# Designing a minibinder for an ABM domain protein

The target is an ABM domain-containing protein from Alphaproteobacteria, possibly a single domain of it. Its site is a mostly helical surface, joined by several strand and loop residues. All structures and outcomes here are computed from models of the interface, not measured.

Target sequence: MIVVIGSFRIPPSMVEVVRPVMGEMITASRREEGCIEYAYALDVIDEGLVRVCEKWRDRAALEAHFRTAHIAEWRAQVSALAVSERDLVAHETDEGFYL

Starting minibinder, 94 residues: GVEAVDPAALAAAIRATKEEAAKELGLKDPDDPKIDMAVKELKPFPRKDGKPSESFLVVFRDPDGKYARLAYHLQVVDGKLKREKIDLEDDLRV

Predicted structure:
């Protein structure tokens, strides 16, 4: 299993403009065969910080995700929206354990 | 307002994009039926350097229509329709 954890930044004034774009990206990504989880979350303290949590069945599923049409759509739109400070790390993990 | 695109200029830009993509895909004929192209209009967004403008995503898919092989962004900037190839492997991936 692949777990992706990280964040990116958008200008705080742009959060509501970017929200529907993020929603489309999340919705499309969740439909991918190998996607187990895909979510963005706004940081409750740091305005403009978007936290990212993803789970993928395997590395091939994550690599396929990067070639999708909705990734291309995301890139075309977010480059105009001044997305910055992208910091995502993929980890190969076991299933973990419940807390 | 929104900076709009001239329909004739858009049609010419889409044609030029298809010709460039055919070359990159190793196809001699841009009208080759193996070329799976889709065009989607994107919603205008505020820009750092100007007013919102119409823009379009042009995507070339693999034979099963599932994955993008090539993608281009067409956008009006200062009255000119610009074409940029999207790097699907760059550090803007999420």
């Amino acid at each position: 299993m692949i777990v992706v954890i990280g964040s990116f930044r958008i200008p705080p004034s742009m959060v509501e403009v970017v929200r529907p774009v993020m929603g489309e990206m999340i919705t499309a990504s969740r439909r991918e065969e190998g996607c187990i989880e895909y979510a963005y979350a706004l940081d409750v303290i740091d305005e403009g910080l978007v936290r990212v949590c993803e789970k993928w069945r395997d590395r091939a599923a994550l690599e396929a995700h990067f070639r999708t049409a909705h990734i291309a759509e995301w890139r075309a739109q977010v480059s105009a929206l001044a997305v910055s400070e992208r910091d995502l790390v993929a980890h190969e993990t076991d299933e973990g354990f419940y807390l | 307002g929104v900076e709009a695109v001239d329909p004739a200029a858009l049609a010419a830009a889409i044609r030029a994009t298809k010709e460039e993509a055919a070359k990159e895909l190793g196809l001699k004929d841009p009208d080759d039926p193996k070329i799976d192209m889709a065009v989607k209009e994107l919603k205008p967004f505020p820009r750092k350097d100007g007013k919102p403008s119409e823009s379009f995503l042009v995507v070339f898919r693999d034979p099963d229509g599932k994955y993008a092989r090539l993608a281009y962004h067409l956008q009006v900037v200062d009255g000119k329709l610009k074409r940029e190839k999207i790097d699907l492997e760059d550090d803007l991936r999420v």

At the start, binder strand residues K40, L57 and H73 meet the target helix carrying A72, E73 and A76, while the binder's tail runs past target R75 and R86. Each trial alters the best design so far, called the parent sequence, and is compared with it. Only changes that improve on the parent are carried forward.

## L57->R

What does L57->R do in the binder's second strand?

It is predicted to diminish binding. Leucine rests against target A72 and E73, whereas the arginine variant cannot be placed reliably. Although arginine could in principle pair with that glutamate, a compact nonpolar side chain seems to fit better.

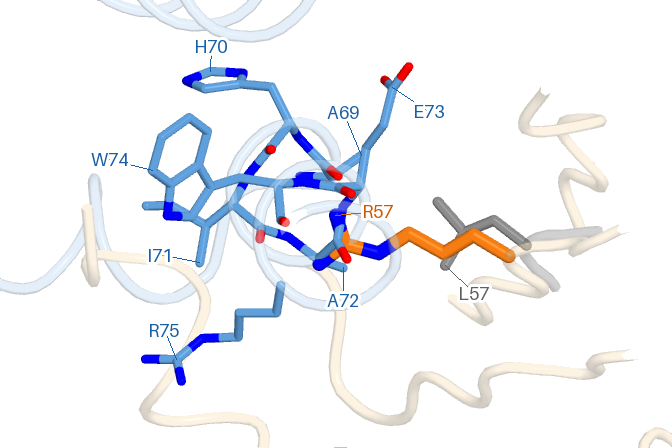
L57->R, overlaid on the earlier pose beside target A69 through R75, with the old side chain gray, the new one orange and target residues blue. The close-ups each come from a single predicted structure, whose polar contacts are dashed; the text counts only contacts that most of the models share.

## K66->R/H73->S

How does the binder fare with K66->R/H73->S?

Predicted binding is essentially unchanged. Binder loop position 66 trades a glancing touch on target E33 for a backbone hydrogen bond with target A69, while serine gives up the histidine's contact with target A76. The effects may cancel, or both may be small.

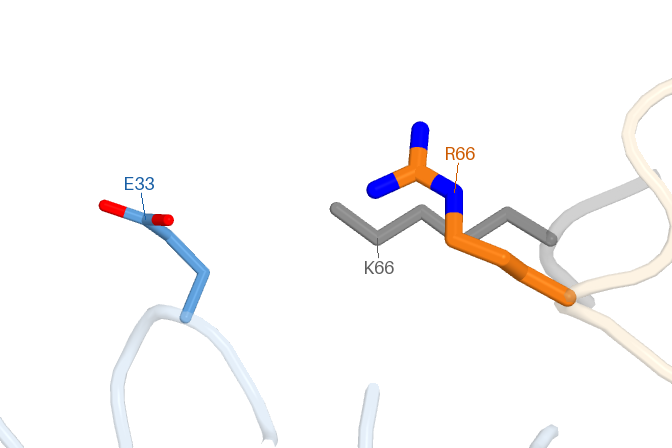
K66->R, shown with target E33.

## A68->V/R93->L

What follows from the loop changes A68->V/R93->L?

A large predicted gain follows, and both enter the parent sequence. Valine keeps the backbone hydrogen bond to target R67 and adds packing against target R67, T68 and A69. Leucine retains the contact with target F66 and the backbone bond to target R86, and also reaches target I71 and R75. Elsewhere, binder K43 gains a salt bridge to target E24. Better nonpolar packing is a likely cause, but neither change can be credited alone.

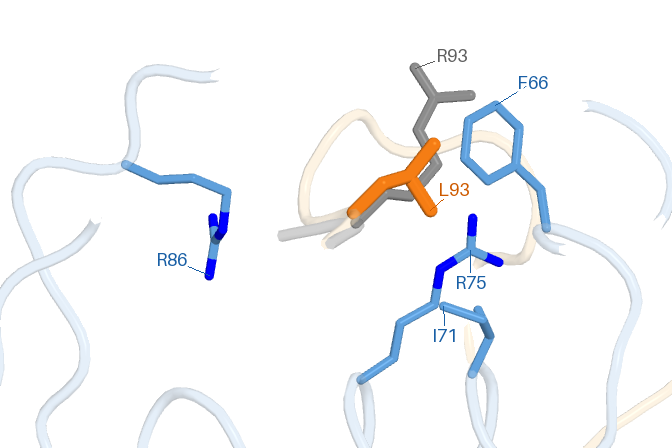
R93->L among target F66, I71, R75 and R86.

## K43->I

What is the effect of K43->I?

Predicted binding is reduced. This loop lysine forms a salt bridge with target E24, while isoleucine only grazes target E24 and Q77. The change apparently gives up a charge pair for little packing in return.

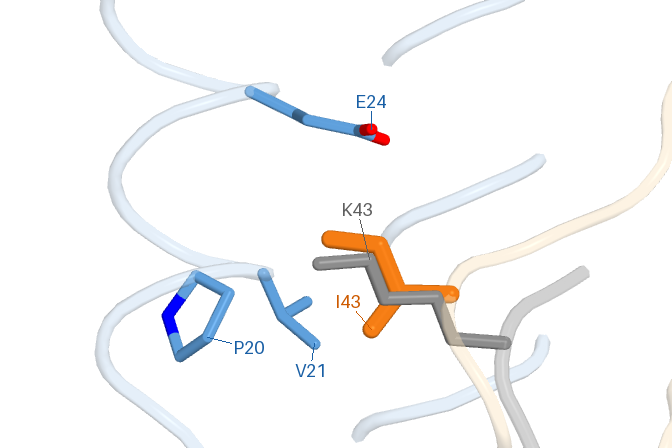
K43->I near target P20, V21 and E24.

## L42->V

How does L42->V play out next door?

It brings a predicted loss. Both side chains lie against target E73, so the contacts do not explain the difference. The shorter, beta-branched valine may fit this loop less comfortably.

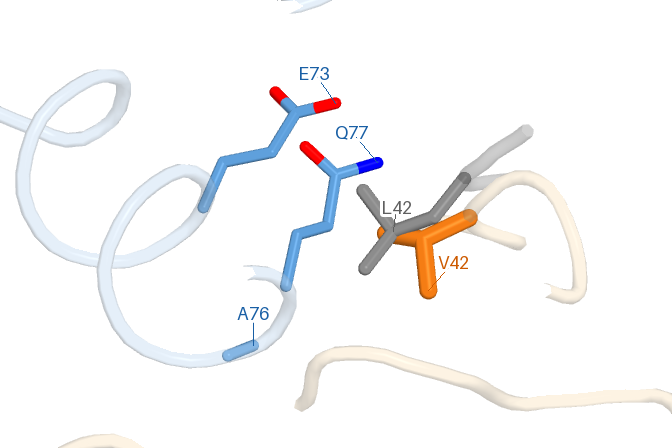
L42->V beside target E73, A76 and Q77.

## E89->P

What happens with E89->P in the tail?

Binding is predicted to diminish. The glutamate has no lasting target contact, and proline touches target F66 and R75. However, binder D90 loses its salt bridge to target R75, and binder L93 and V94 lose target F66 and F8, respectively. Proline's rigid backbone may pull the rest of the tail out of position.

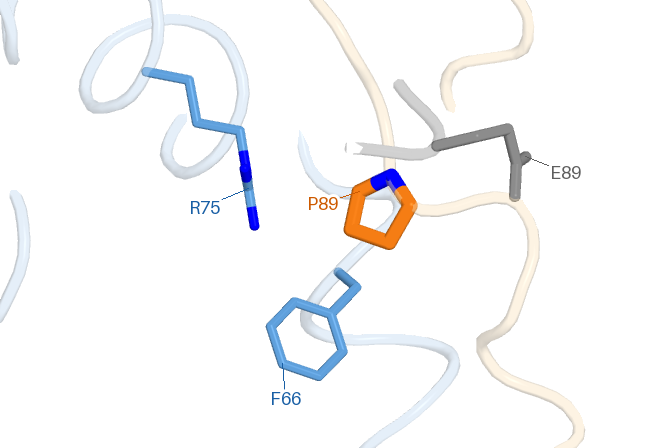
E89->P with target F66 and R75.

## L42->E/L92->I

Where does L42->E/L92->I lead?

It leads to a large predicted loss, with no dependable model of the complex. In the parent sequence, binder L42 touches target E73 and binder L92 touches target R86. The new glutamate could repel target E73, and isoleucine's branching could disturb the tail, but this trial cannot separate the two.

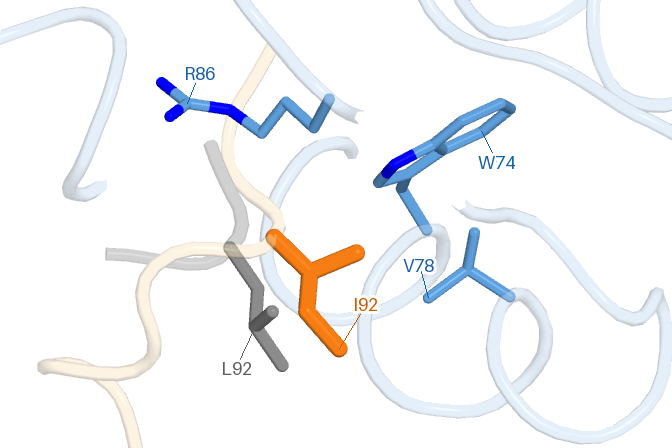
L92->I near target W74, V78 and R86.

## F45->A/L88->F

What comes of F45->A/L88->F?

Predicted binding is improved, and the pair is carried forward. At binder loop position 88, phenylalanine covers target I71 as well as the A72 that leucine reaches. Alanine gives up the old ring's contact with target Q77 and just brushes target L81. Binder P46 also picks up target V17, and binder I86 picks up target A72. Broader coverage of the helix plausibly outweighs the lost contact.

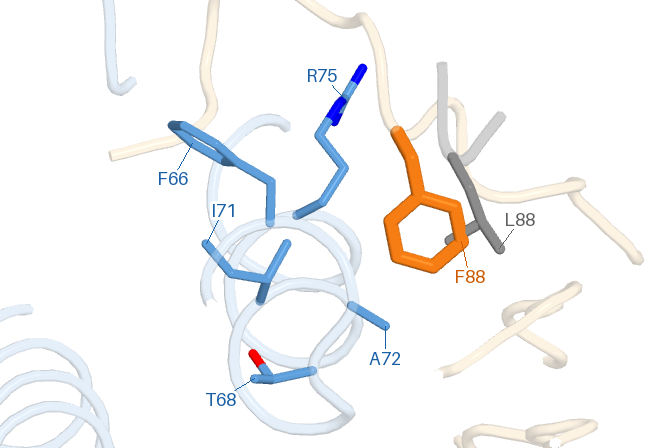
L88->F among target F66, T68, I71, A72 and R75.

## F88->L

What does the reverse change, F88->L, do by itself?

It is predicted to diminish binding. Leucine keeps target A72 but misses target I71, and binder I86 loses its own contact with target A72. This trial isolates binder position 88 and supports a real contribution from phenylalanine to the previous predicted gain.

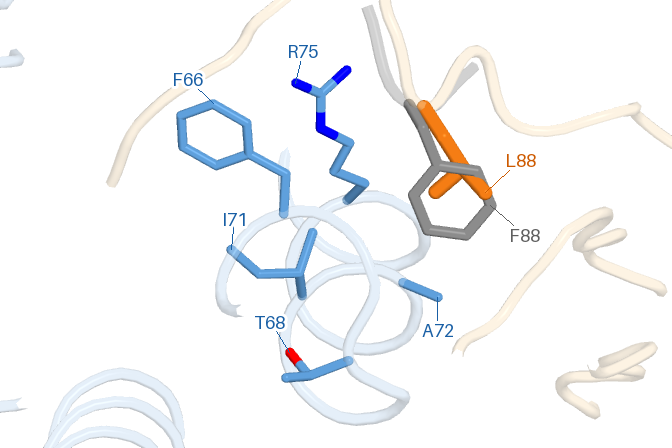
F88->L among target F66, T68, I71, A72 and R75.

## V68->H/V94->M

How does the design respond to V68->H/V94->M?

Predicted binding is sharply reduced, and the binder's placement becomes uncertain. In the parent sequence, V68 lies along target R67 to A69. Binder V94 nestles among target F8, Y40, W74 and L88, its backbone hydrogen bonded to target Y38 and H65. Either larger replacement may crowd its site.

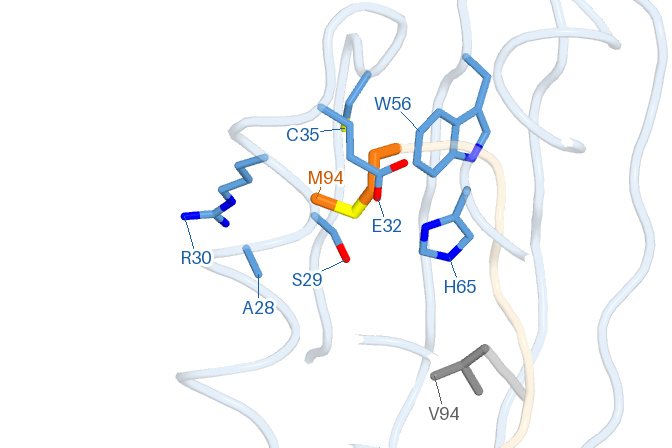
V94->M, overlaid on the earlier pose, with target residues including A28, S29, C35, W56 and H65.

## A45->D/D90->Q

What is the result of A45->D/D90->Q?

The result is a large predicted loss. The new aspartate meets target A80, where alanine only skims target L81, putting a charge by a nonpolar patch. Glutamine touches target F66 and makes a backbone bond to target R86, but forfeits the salt bridge with target R75. Binder L92 also loses target W74 and V78, suggesting a rearranged tail. Either change could be responsible.

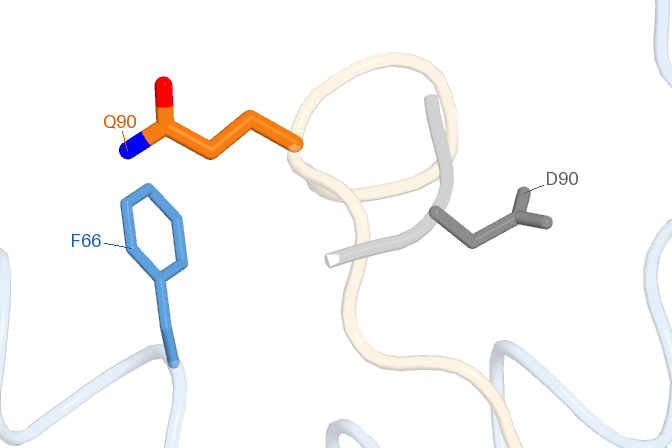
D90->Q beside target F66, with the old binder overlaid on the new pose.

## I86->V/F88->Y

What does I86->V/F88->Y do?

It is predicted to diminish binding greatly, leaving no trustworthy bound arrangement. Binder I86 normally spans target A72, R75 and A76, and binder F88 covers target I71 and A72. Valine removes a carbon and tyrosine adds a polar hydroxyl, and either might spoil the fit against this helix.

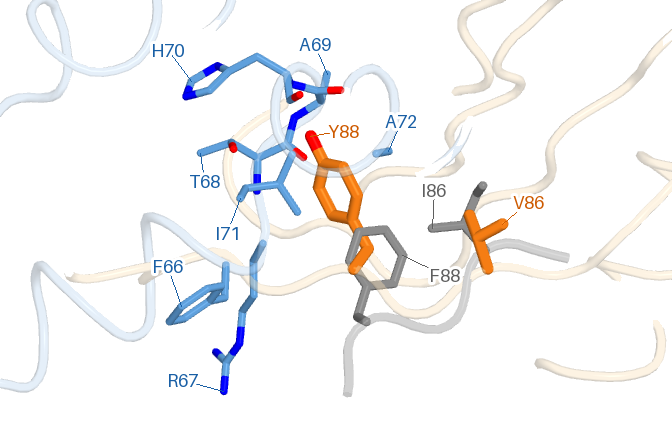
I86->V/F88->Y, overlaid on the earlier pose beside target F66 through A72.

## F88->W

How does F88->W compare with the parent sequence?

Predicted binding is reduced. Tryptophan leaves target I71 and A72 to lean on target F66 and hydrogen bond with its backbone, while binder V94 loses target Y40. The new bond apparently does not make up for the packing that phenylalanine provides.

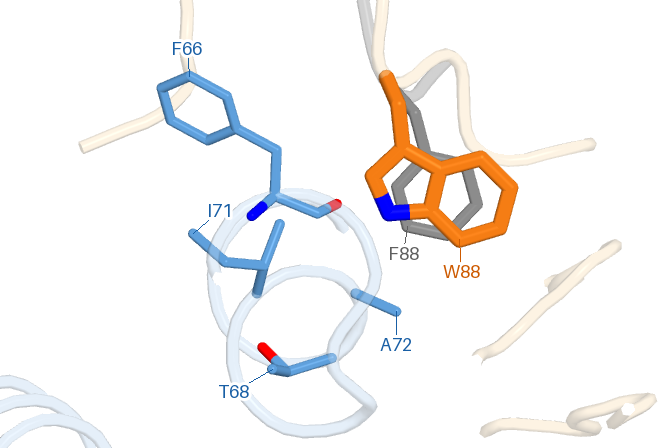
F88->W with target F66, T68, I71 and A72.

## E20->A/L92->S

What happens with E20->A/L92->S?

The pair gives a predicted loss. Binder position 20, in the first helix, makes no consistent target contact in either form. Serine hydrogen bonds to target R75, but lacks leucine's packing against target R75 and V78 and its backbone bond to target W74. Binder L42 gains target Q77. The lost leucine is the likelier cause, though an effect on the binder's helix is possible.

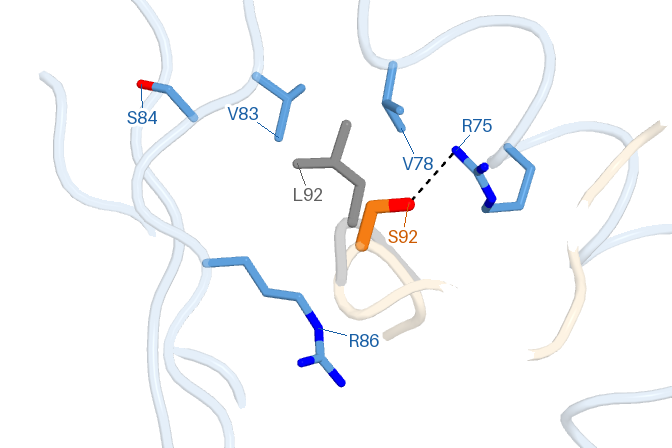
L92->S near target R75, V78, V83, S84 and R86.

## H73->V/I86->V

What do two valines, H73->V/I86->V, bring?

They bring a steep drop in predicted binding. Binder position 73 still touches target A76, but binder V86 only skims target R75, where isoleucine spans target A72, R75 and A76. A new backbone bond from binder D87 to target R75 does not compensate. Both trials containing I86->V fare badly, which implicates that change without isolating it.

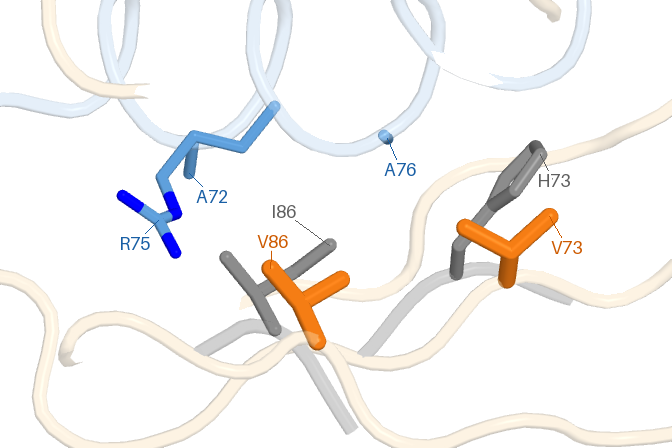
H73->V/I86->V beside target A72, R75 and A76.

## V68->S/L93->I

How does V68->S/L93->I turn out?

Predicted binding is greatly reduced, and the model cannot position the binder with confidence. Serine offers less nonpolar surface than valine presents to target R67 to A69. Isoleucine branches closer to the backbone than leucine and may fit poorly among target F66, I71 and R75. Their separate effects are unknown.

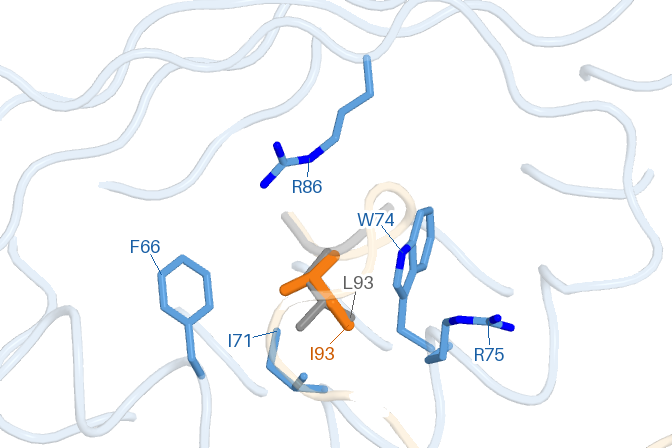
L93->I among target F66, I71, W74, R75 and R86.

## L93->Y

What does L93->Y do?

It is predicted to diminish binding. Tyrosine keeps target F66 but loses target I71, R75 and the backbone bond to target R86. Binder D90 no longer lies against target R75, and binder L92 loses target W74 and V78. Although binder L42 and D87 gain contacts with target Q77 and R75, respectively, the bulky ring seems to unseat the tail.

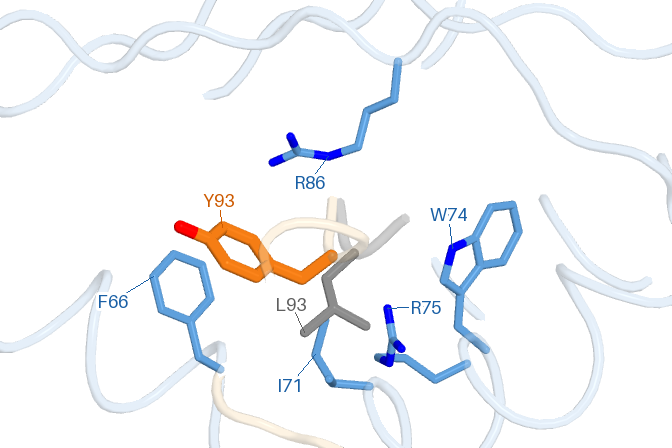
L93->Y among target F66, I71, W74, R75 and R86.

## I86->K/V94->T

What follows from I86->K/V94->T?

A large predicted loss follows, with the complex too uncertain to read new contacts. Lysine would put a positive charge where isoleucine rests on target R75. Threonine matches valine's shape but would bring a hydroxyl into the largely nonpolar pocket of target F8, Y40, W74 and L88. Either could account for the result.

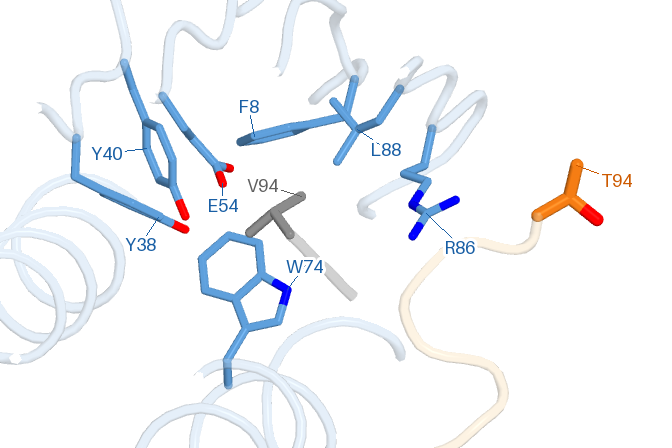
V94->T, overlaid on the earlier pose among target F8, Y38, Y40, E54, W74, R86 and L88.

## A45->L

What is the effect of A45->L?

It is predicted to boost binding, and it is kept. Alanine scarcely reaches target L81, whereas leucine settles against target V21, Q77, A80 and L81. Filling this mostly nonpolar patch appears to outweigh the loss of the salt bridge between binder K43 and target E24.

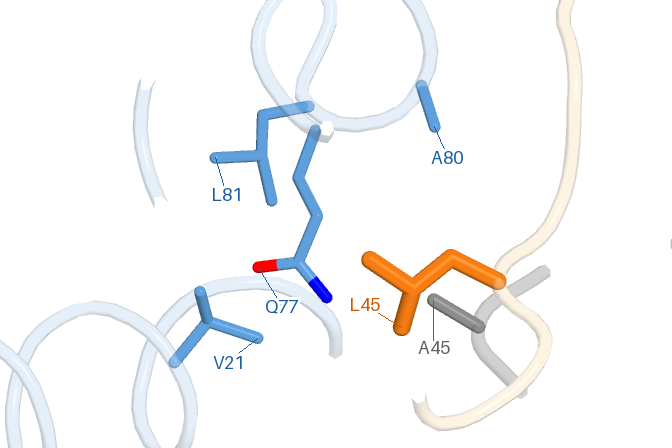
A45->L with target V21, Q77, A80 and L81.

## F45->L/A68->V/L88->F/R93->L

Which design is best overall?

The best carries F45->L/A68->V/L88->F/R93->L. Its predicted binding is greatly improved over the start, and its interface is modelled with confidence.

Final sequence: GVEAVDPAALAAAIRATKEEAAKELGLKDPDDPKIDMAVKELKPLPRKDGKPSESFLVVFRDPDGKYVRLAYHLQVVDGKLKREKIDFEDDLLV

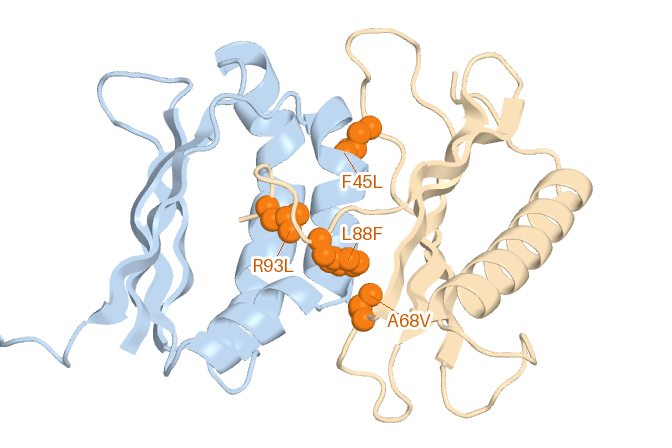
The final complex, with the target pale blue, the binder pale orange and side chains that differ from the start as orange spheres.

What does this target want from a binder?

The predictions favor nonpolar side chains of closely matched size. Single changes support leucine over alanine at binder position 45, by target V21 and L81, and phenylalanine over leucine or tryptophan at 88, by target I71 and A72. They also support binder leucines at 42 and 57, against target E73, and at 93, among target F66, I71 and R75.

Paired changes suggest, less firmly, keeping binder V68 along target R67 to A69, I86 on the helix, L92 by target V78 and V94 in the aromatic pocket. Around this packing, the final model holds salt bridges from binder K40 to target E73 and from binder D90 to target R75, with backbone hydrogen bonds securing the tail.

The predictions disfavor arginine at binder position 57, proline at 89 and tyrosine at 93, and probably charged or polar replacements at the other nonpolar positions. Even a conservative swap deserves caution, as does any new contact that displaces the tail's existing ones.